The target is the sulfurtransferase TusA from Rhodospirillales.

Target sequence: MTTPSSETLLDVRGLSCPLPVLKAHRLLRDMSPGAKLRVLATDRASVADFQSFCRETGHALIAFGEEGPVLSFVIRRKTPPETASSSSSL

Starting nanobody, numbered sequentially along its chain: EVQLVESGGGLVQAGGSLRLSCAASGFISSRDGFGWYRQAPGKQRVVVASIYPFGGTNYPDSVKGRFTISRDNAKNTVYLQMNSLKPEDTAVYYCAKYGPESVEIDHWGQGTQVTVSS

The two are predicted to dock like this:
Amino acid sequence: MTTPSSETLLDVRGLSCPLPVLKAHRLLRDMSPGAKLRVLATDRASVADFQSFCRETGHALIAFGEEGPVLSFVIRRKTPPETASSSSSL
Amino acid sequence: EVQLVESGGGLVQAGGSLRLSCAASGFISSRDGFGWYRQAPGKQRVVVASIYPFGGTNYPDSVKGRFTISRDNAKNTVYLQMNSLKPEDTAVYYCAKYGPESVEIDHWGQGTQVTVSS
Repeated sequence: MTTPSSETLLDVRGLSCPLPVLKAHRLLRDMSPGAKLRVLATDRASVADFQSFCRETGHALIAFGEEGPVLSFVIRRKTPPETASSSSSL
Repeated sequence: EVQLVESGGGLVQAGGSLRLSCAASGFISSRDGFGWYRQAPGKQRVVVASIYPFGGTNYPDSVKGRFTISRDNAKNTVYLQMNSLKPEDTAVYYCAKYGPESVEIDHWGQGTQVTVSS
């Protein structure tokens, strides 16, 4: 596991669904767009949870690692799309 | 103060369906998360469905595909649709609210009994 740089750390080892995703969601709401959150978890359900979470919210799951029982996720806070921009390009 | 009141429990035959309701009153934020938990006799209370403030849901494998959590923010009500019920689903079902800041369960309902006969 590489040492995080400029990352916020969320340690949810020992916690079960739904707490890891809820805590990550709460922290990401207060983070700047593009900022990175590193999550440490031990509940294997977290793999599917964070995949679905990022899909539903638009955050990017940019890294995943596993060292023994510990799962590590790096999530990048989404950058809001431009409002009123030509997102409807046909 | 926040209160959570579950309803909709009862006796149902295996393969049947029930819909539980959790009416929330008091100060409820759109940033709150909710969950359904169950506790069988002599066992720990465990989560069976969660709904996140962003609309996402999560289920353990034991109920995935059979249970569906939903919420109606206008009514401050959370639902649990339970299909294809099995005797092992027999338990007291609790509604729980997660606080938007601490993300800890800050309120529990009183529980509603669901009994599934074989």

Every structure and binding outcome here comes from a prediction, not a measurement.

## Round 1: P53S, G56I and Y59F

Binder P53 rests against target H25, while binder G56 and Y59 have no steady partner. What should we expect from P53S, G56I and Y59F together?

Predicted binding improves, and this variant becomes the parent, the design that new mutations build on. The pose shifts: I56 packs against target V21 and D49, binder F54 gains a backbone hydrogen bond to target S52, and binder V103 reaches target P18 and L19. Some packing is lost, including that at binder position 53. The added hydrophobic side chain of I56 plausibly helps, though its effect is not isolated.

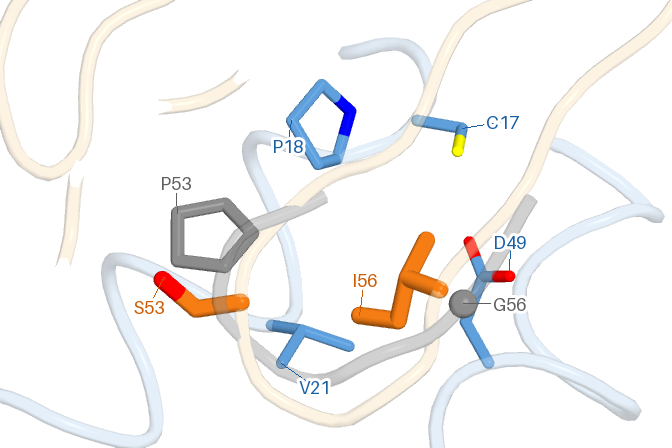
G56I and P53S by target C17, P18, V21 and D49, with the old binder laid onto the new pose (old side chains gray, new orange, target blue). Here and below, any dashes link polar atoms that lie close in one sampled model; a bond that most other predictions lack is treated as absent in the text.

## Round 2: F54H and I56L

Binder F54 lies against target H25, F53, E56 and T57, and binder I56 against target V21 and D49. Do F54H and I56L improve affinity?

No, predicted affinity drops sharply, and the parent stays. The variant cannot be placed reliably on the target. Histidine may be too polar to replace the phenyl ring, though leucine could also contribute.

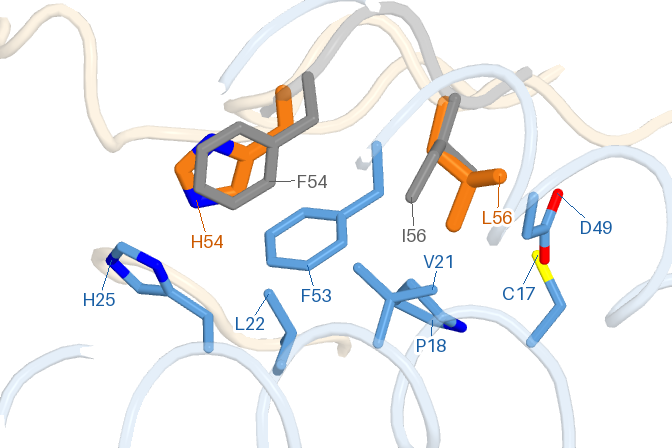
F54H and I56L laid onto the parent's pose, near target V21, H25, D49 and F53.

## Round 3: G55M, I56S and T57F

Binder G55 grazes target S52 and E56, binder I56 covers target V21 and D49, and binder T57 just reaches that aspartate. Which way do G55M, I56S and T57F push binding?

Predicted binding stays about level, so the parent is kept. S56 loses contact, but M55 meets target S52 and F53, and F57 spreads over target C17, P18, V21 and D49. The new ring may compensate for the missing isoleucine by covering the same patch.

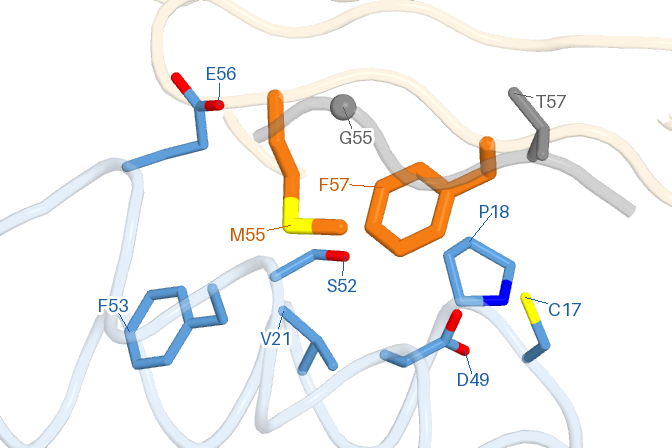
T57F and G55M with target C17, P18, V21, D49, S52 and F53.

## Round 4: Y52F and T57H

Binder Y52 leans on target P18, and binder T57 brushes target D49. Do Y52F and T57H strengthen or weaken the complex?

They weaken the modelled complex and are dropped. F52 still meets target P18, while H57 has no steady partner. The contacts change too little to explain the loss.

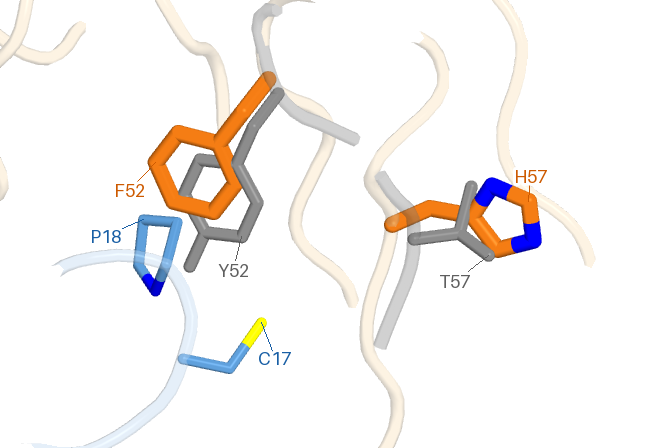
Y52F and T57H beside target C17 and P18.

## Round 5: F54T and V103W

Binder F54 sits among target H25, F53, E56 and T57, while binder V103, in CDR3, touches target P18 and L19. Do F54T and V103W make a stronger partner than the parent?

No, a far weaker one is predicted, with no dependable pose, and the parent stands. Threonine probably covers too little of the ring's site, and tryptophan may crowd a space suited to valine.

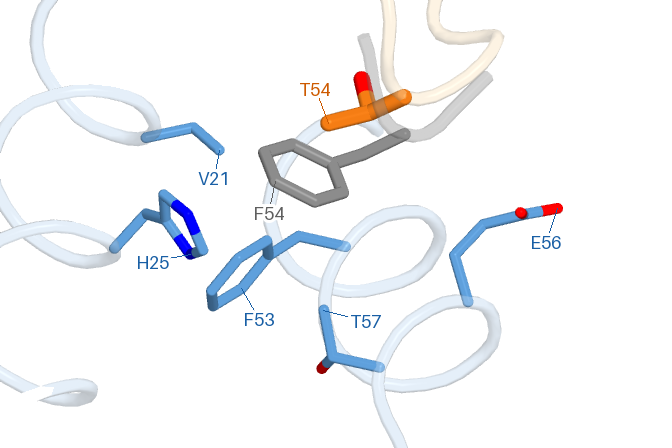
F54T laid onto the parent's pose, with target V21, H25, F53, E56 and T57.

## Round 6: S53P and P100S

Neither binder S53 nor binder P100 holds a steady contact with the target. What is the likely result of S53P, which restores the starting proline, together with P100S?

Predicted binding improves greatly, making this the new parent. Neither new residue steadily touches the target in this model, so contacts do not explain the gain. Proline restricts the backbone, and adding one to CDR2 or removing one from CDR3 may favor a better loop shape.

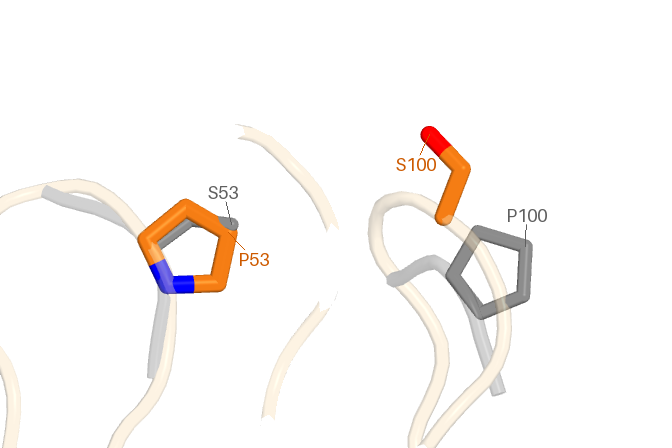
S53P and P100S, with no target residue near enough to draw.

## Round 7: F54Y and I56L

Binder F54 now packs against target H25, F53 and T57, and binder I56 against target V21 and D49. Does affinity rise with F54Y and I56L?

No, computed affinity falls steeply, and neither is kept. Yet Y54 hydrogen bonds to target H25, and L56 adds target C17 and P18 to its neighbors. The contacts alone give no reason for the fall, though burying a hydroxyl or changing side-chain branching could carry a cost.

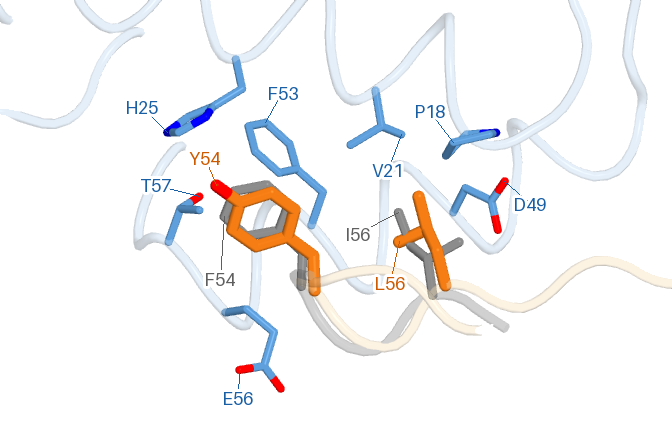
F54Y and I56L among target P18, V21, H25, D49, F53 and T57.

## Round 8: R31L and G55Q

Binder R31, in CDR1, has no steady contact, and binder G55 only skims target S52 and E56. In which direction do R31L and G55Q move binding?

Upward, in the prediction, and both pass into the new parent. Q55 packs against target E56, and L31 lightly touches target H25 and R29. Elsewhere, binder F54 gains target V21, and binder N58 loses target C17. The benefit may come from added packing, from removing a positive charge near target R29, or from both.

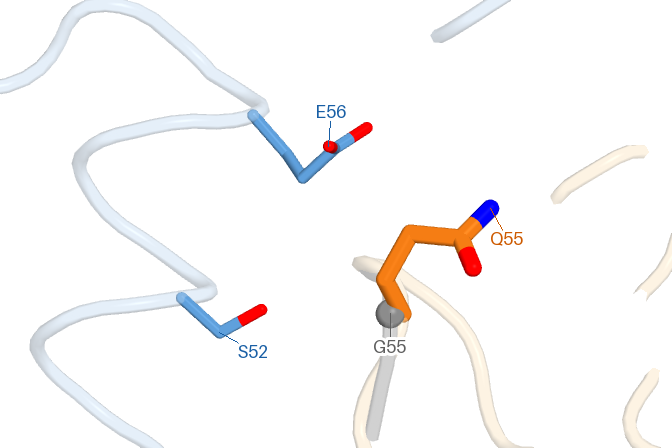
G55Q next to target S52 and E56.

## Round 9: S30H, L31H and Y52I

Binder S30 has no steady partner, binder L31 grazes target H25 and R29, and binder Y52 rests on target P18. Is the complex stronger or weaker with S30H, L31H and Y52I?

It is predicted to be much weaker, so the parent remains. No reliable pose emerges. Aromatic rings pack well against proline, and isoleucine may lose that fit, but the histidines could share the blame.

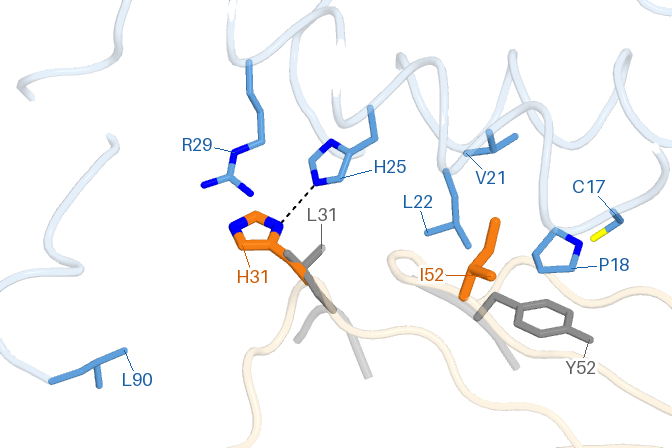
Y52I and L31H with target P18, V21, L22, H25 and R29.

## Round 10: Q55R and E101W

Binder Q55 touches target E56, while binder E101 forms salt bridges with target R26 and R29 and a backbone hydrogen bond to the former. Do Q55R and E101W give the target a stronger partner?

No, the prediction is a weaker one, and both are set aside. R55 makes a salt bridge with target E56, and W101 lies across target L22, H25, R26 and R29. These gains apparently fail to offset putting a bulky ring where glutamate met the arginines.

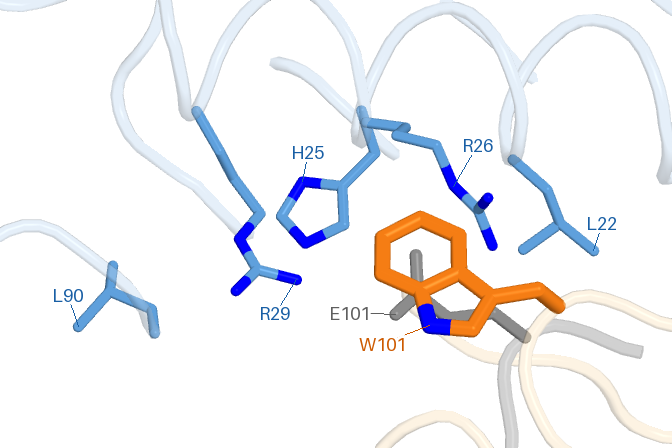
E101W against target L22, H25, R26 and R29.

## Round 11: L31D and F54Y

Binder L31 brushes target H25 and R29, and binder F54 nestles among target V21, H25, F53, E56 and T57. What outcome should L31D and F54Y bring?

Predicted binding is greatly diminished, leaving the parent in place. D31 finds no steady partner. Y54 again hydrogen bonds to target H25, but loses target V21 and the backbone bond to target S52. Tyrosine has now fared badly with different companions, suggesting that its hydroxyl suits this site poorly.

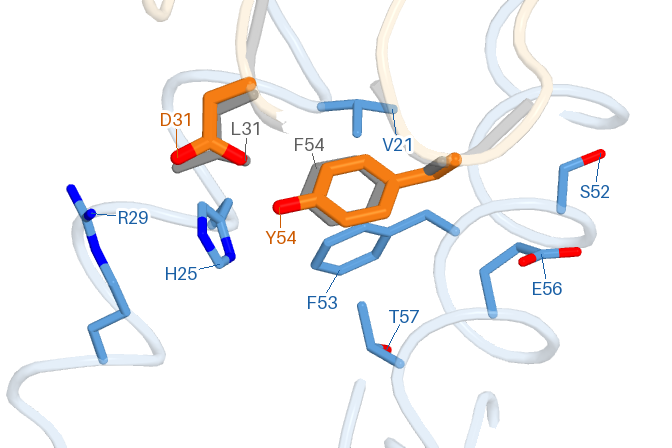
F54Y and L31D with target V21, H25, R29, S52 and F53.

## Round 12: Q55K and I56R

Binder Q55 lies against target E56, and binder I56 against target V21 and D49. Can Q55K and I56R improve affinity?

No, expected affinity plunges, and the pair is discarded. There is no trustworthy pose to inspect. Although positive charges could pair with the nearby acids, arginine may be too long and polar for the spot beside target V21.

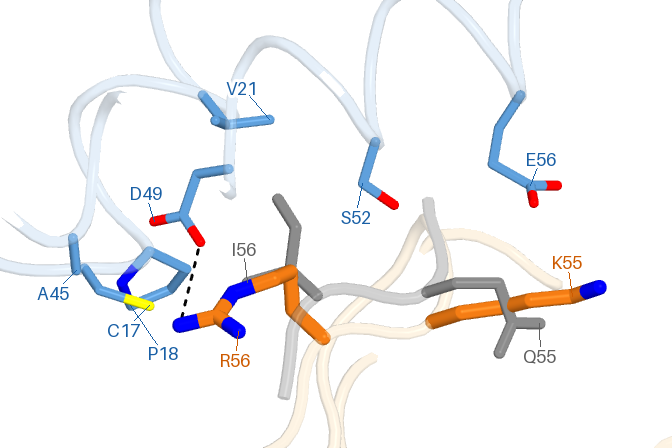
I56R and Q55K near target V21, D49, S52 and E56.

## Round 13: Y52I and F54H

Binder Y52 covers target P18, and binder F54 occupies the patch around target V21, H25 and F53. Where do Y52I and F54H send binding?

Far downward, by prediction, with no settled pose, so the parent carries on. Each mutation has already appeared in a large loss, consistent with both original rings mattering, although neither is tested alone.

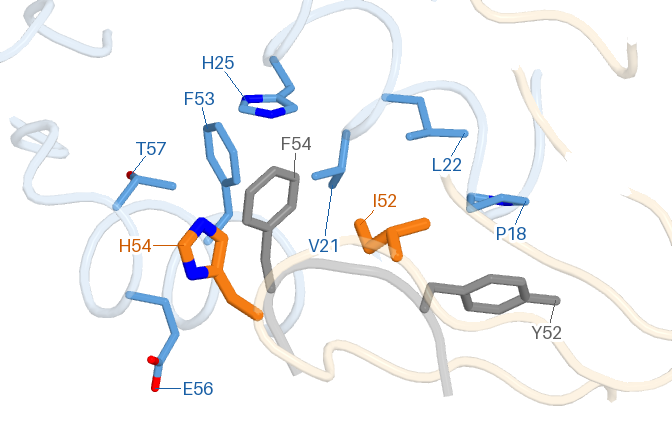
F54H and Y52I with target P18, V21, H25 and F53.

## Round 14: F54M and I56P

Binder F54 and I56 share target V21, and the backbone of binder F54 bonds to target S52. Do F54M and I56P tighten or loosen the complex?

They loosen the predicted complex greatly and are not kept. The binder has no convincing placement. Methionine is hydrophobic but lacks a flat ring, and proline at position 56 may distort CDR2.

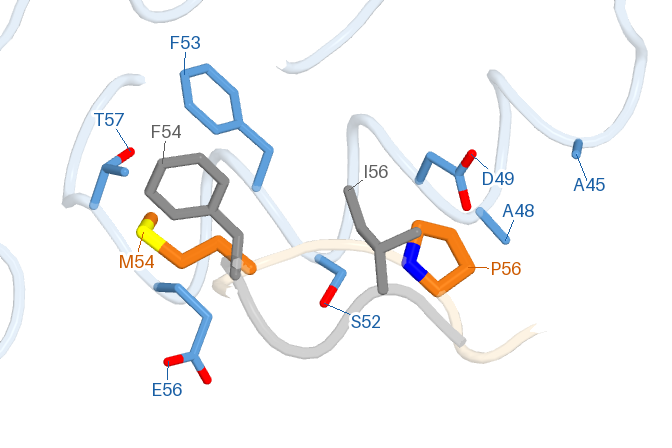
F54M and I56P laid onto the parent's pose, near target D49, S52, F53 and E56.

## Round 15: Q55G and E101Y

Binder Q55 meets target E56, and binder E101 pairs with target R26 and R29. Would Q55G and E101Y make a stronger partner?

No, the modelled partner is weaker, and the parent holds. G55 only skims target S52 and E56, while Y101 trades the salt bridges for hydrogen bonds to target H25 and R29. Lost glutamine packing or another bulky ring at position 101 could be responsible.

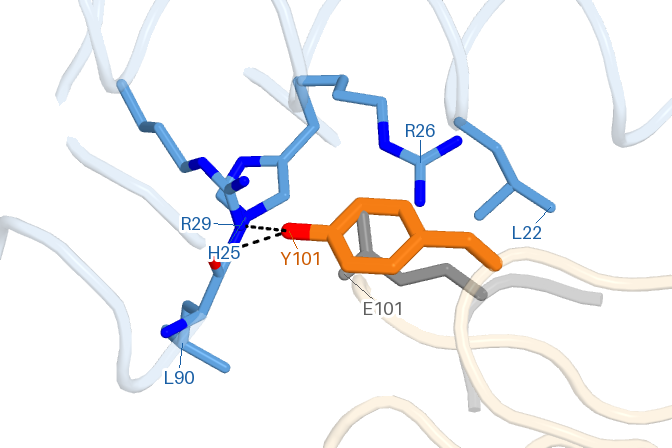
E101Y beside target L22, H25, R26 and R29.

## Round 16: S30R, E101R and S102L

Binder S30 makes no steady contact, binder E101 bridges target R26 and R29, and binder S102 grazes target L22. What do we expect of S30R, E101R and S102L?

Computed binding diminishes, so none is retained. L102 packs against target P18 and L22, but binder V103 loses that proline. R101 leaves the target's arginines and just brushes target L19, probably reflecting repulsion between like charges.

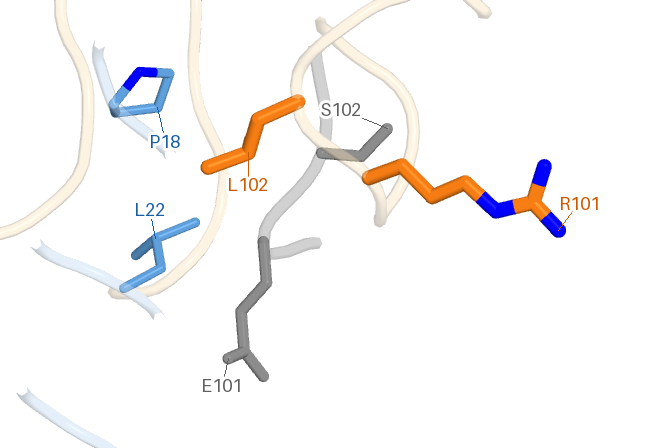
E101R and S102L by target P18 and L22, with the old binder laid onto the new pose.

## Round 17: S29A and E101L

Binder S29 has no steady partner, while binder E101 holds its salt bridges to target R26 and R29. Is affinity any better with S29A and E101L?

No, predicted affinity is about the same, and the parent is unchanged. A29 makes no steady contact. L101 gives up the salt bridges but packs against target H25 and R26, keeping the backbone bond to the latter. The negative charge therefore seems replaceable when a modest side chain fits well.

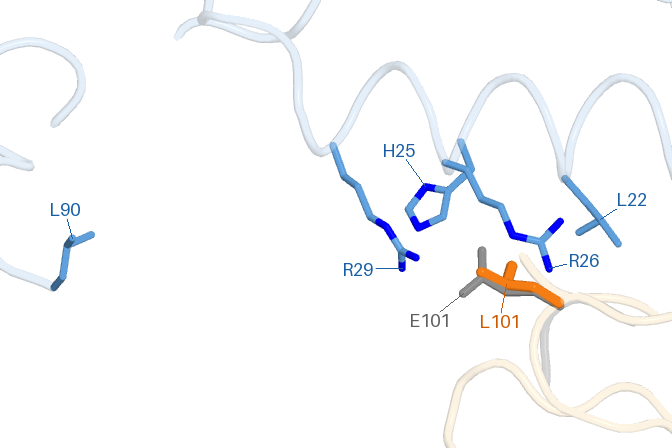
E101L with target L22, H25, R26 and R29.

## Round 18: L31I, I56Y and V103W

Binder L31 skims target H25 and R29, binder I56 touches target V21 and D49, and binder V103 rests on target P18 and L19. Which way does binding go with L31I, I56Y and V103W?

Steeply down in the prediction, and all three are rejected. No pose is reliable. Large rings at positions 56 and 103 may overfill sites that accommodate smaller side chains.

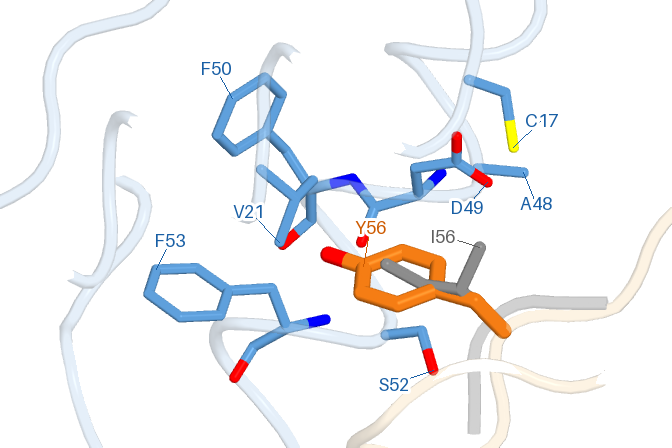
I56Y laid onto the parent's pose, near target C17, V21, D49 and F53.

## What this target wants

The best design overall is the parent from round 8, predicted to bind far better than the start. It carries R31L, G55Q, G56I, Y59F and P100S.

Final sequence: EVQLVESGGGLVQAGGSLRLSCAASGFISSLDGFGWYRQAPGKQRVVVASIYPFQITNFPDSVKGRFTISRDNAKNTVYLQMNSLKPEDTAVYYCAKYGSESVEIDHWGQGTQVTVSS

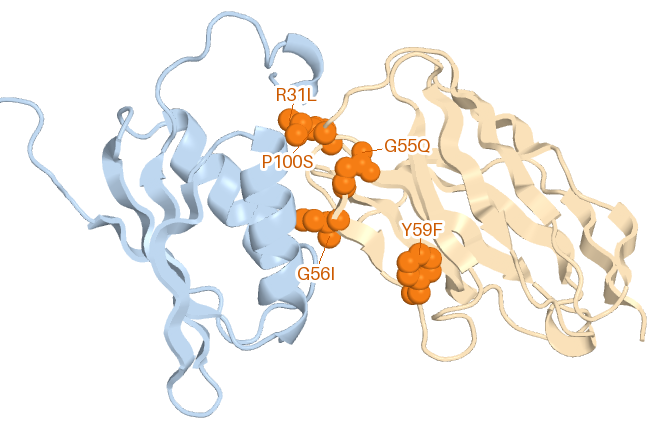
The final complex, with the target pale blue, the binder pale orange and side chains that differ from the start as orange spheres.

The predictions favor a largely hydrophobic interface led by CDR2. Binder F54 packs among target V21, H25, F53, E56 and T57, and every variant replacing it does far worse, though always alongside another mutation. Tyrosine at binder position 52 suits target P18. Isoleucine at 56 covers target V21 and D49, a job that phenylalanine at 57 may take over, and glutamine at 55 adds packing against target E56.

In CDR3, compact V103 fits target P18 and L19. Glutamate at binder position 101 complements target R26 and R29, with leucine apparently about as good. Proline at 53 and serine at 100 are strongly favored as a pair, perhaps for loop shape.

The predictions argue against even conservative swaps of binder F54, against large rings or arginine at 56 and 101, and against tryptophan at 103, with the caution that all were tried in combination. Extra contacts alone are a poor guide, since several variants gain a hydrogen bond or salt bridge and still lose predicted affinity.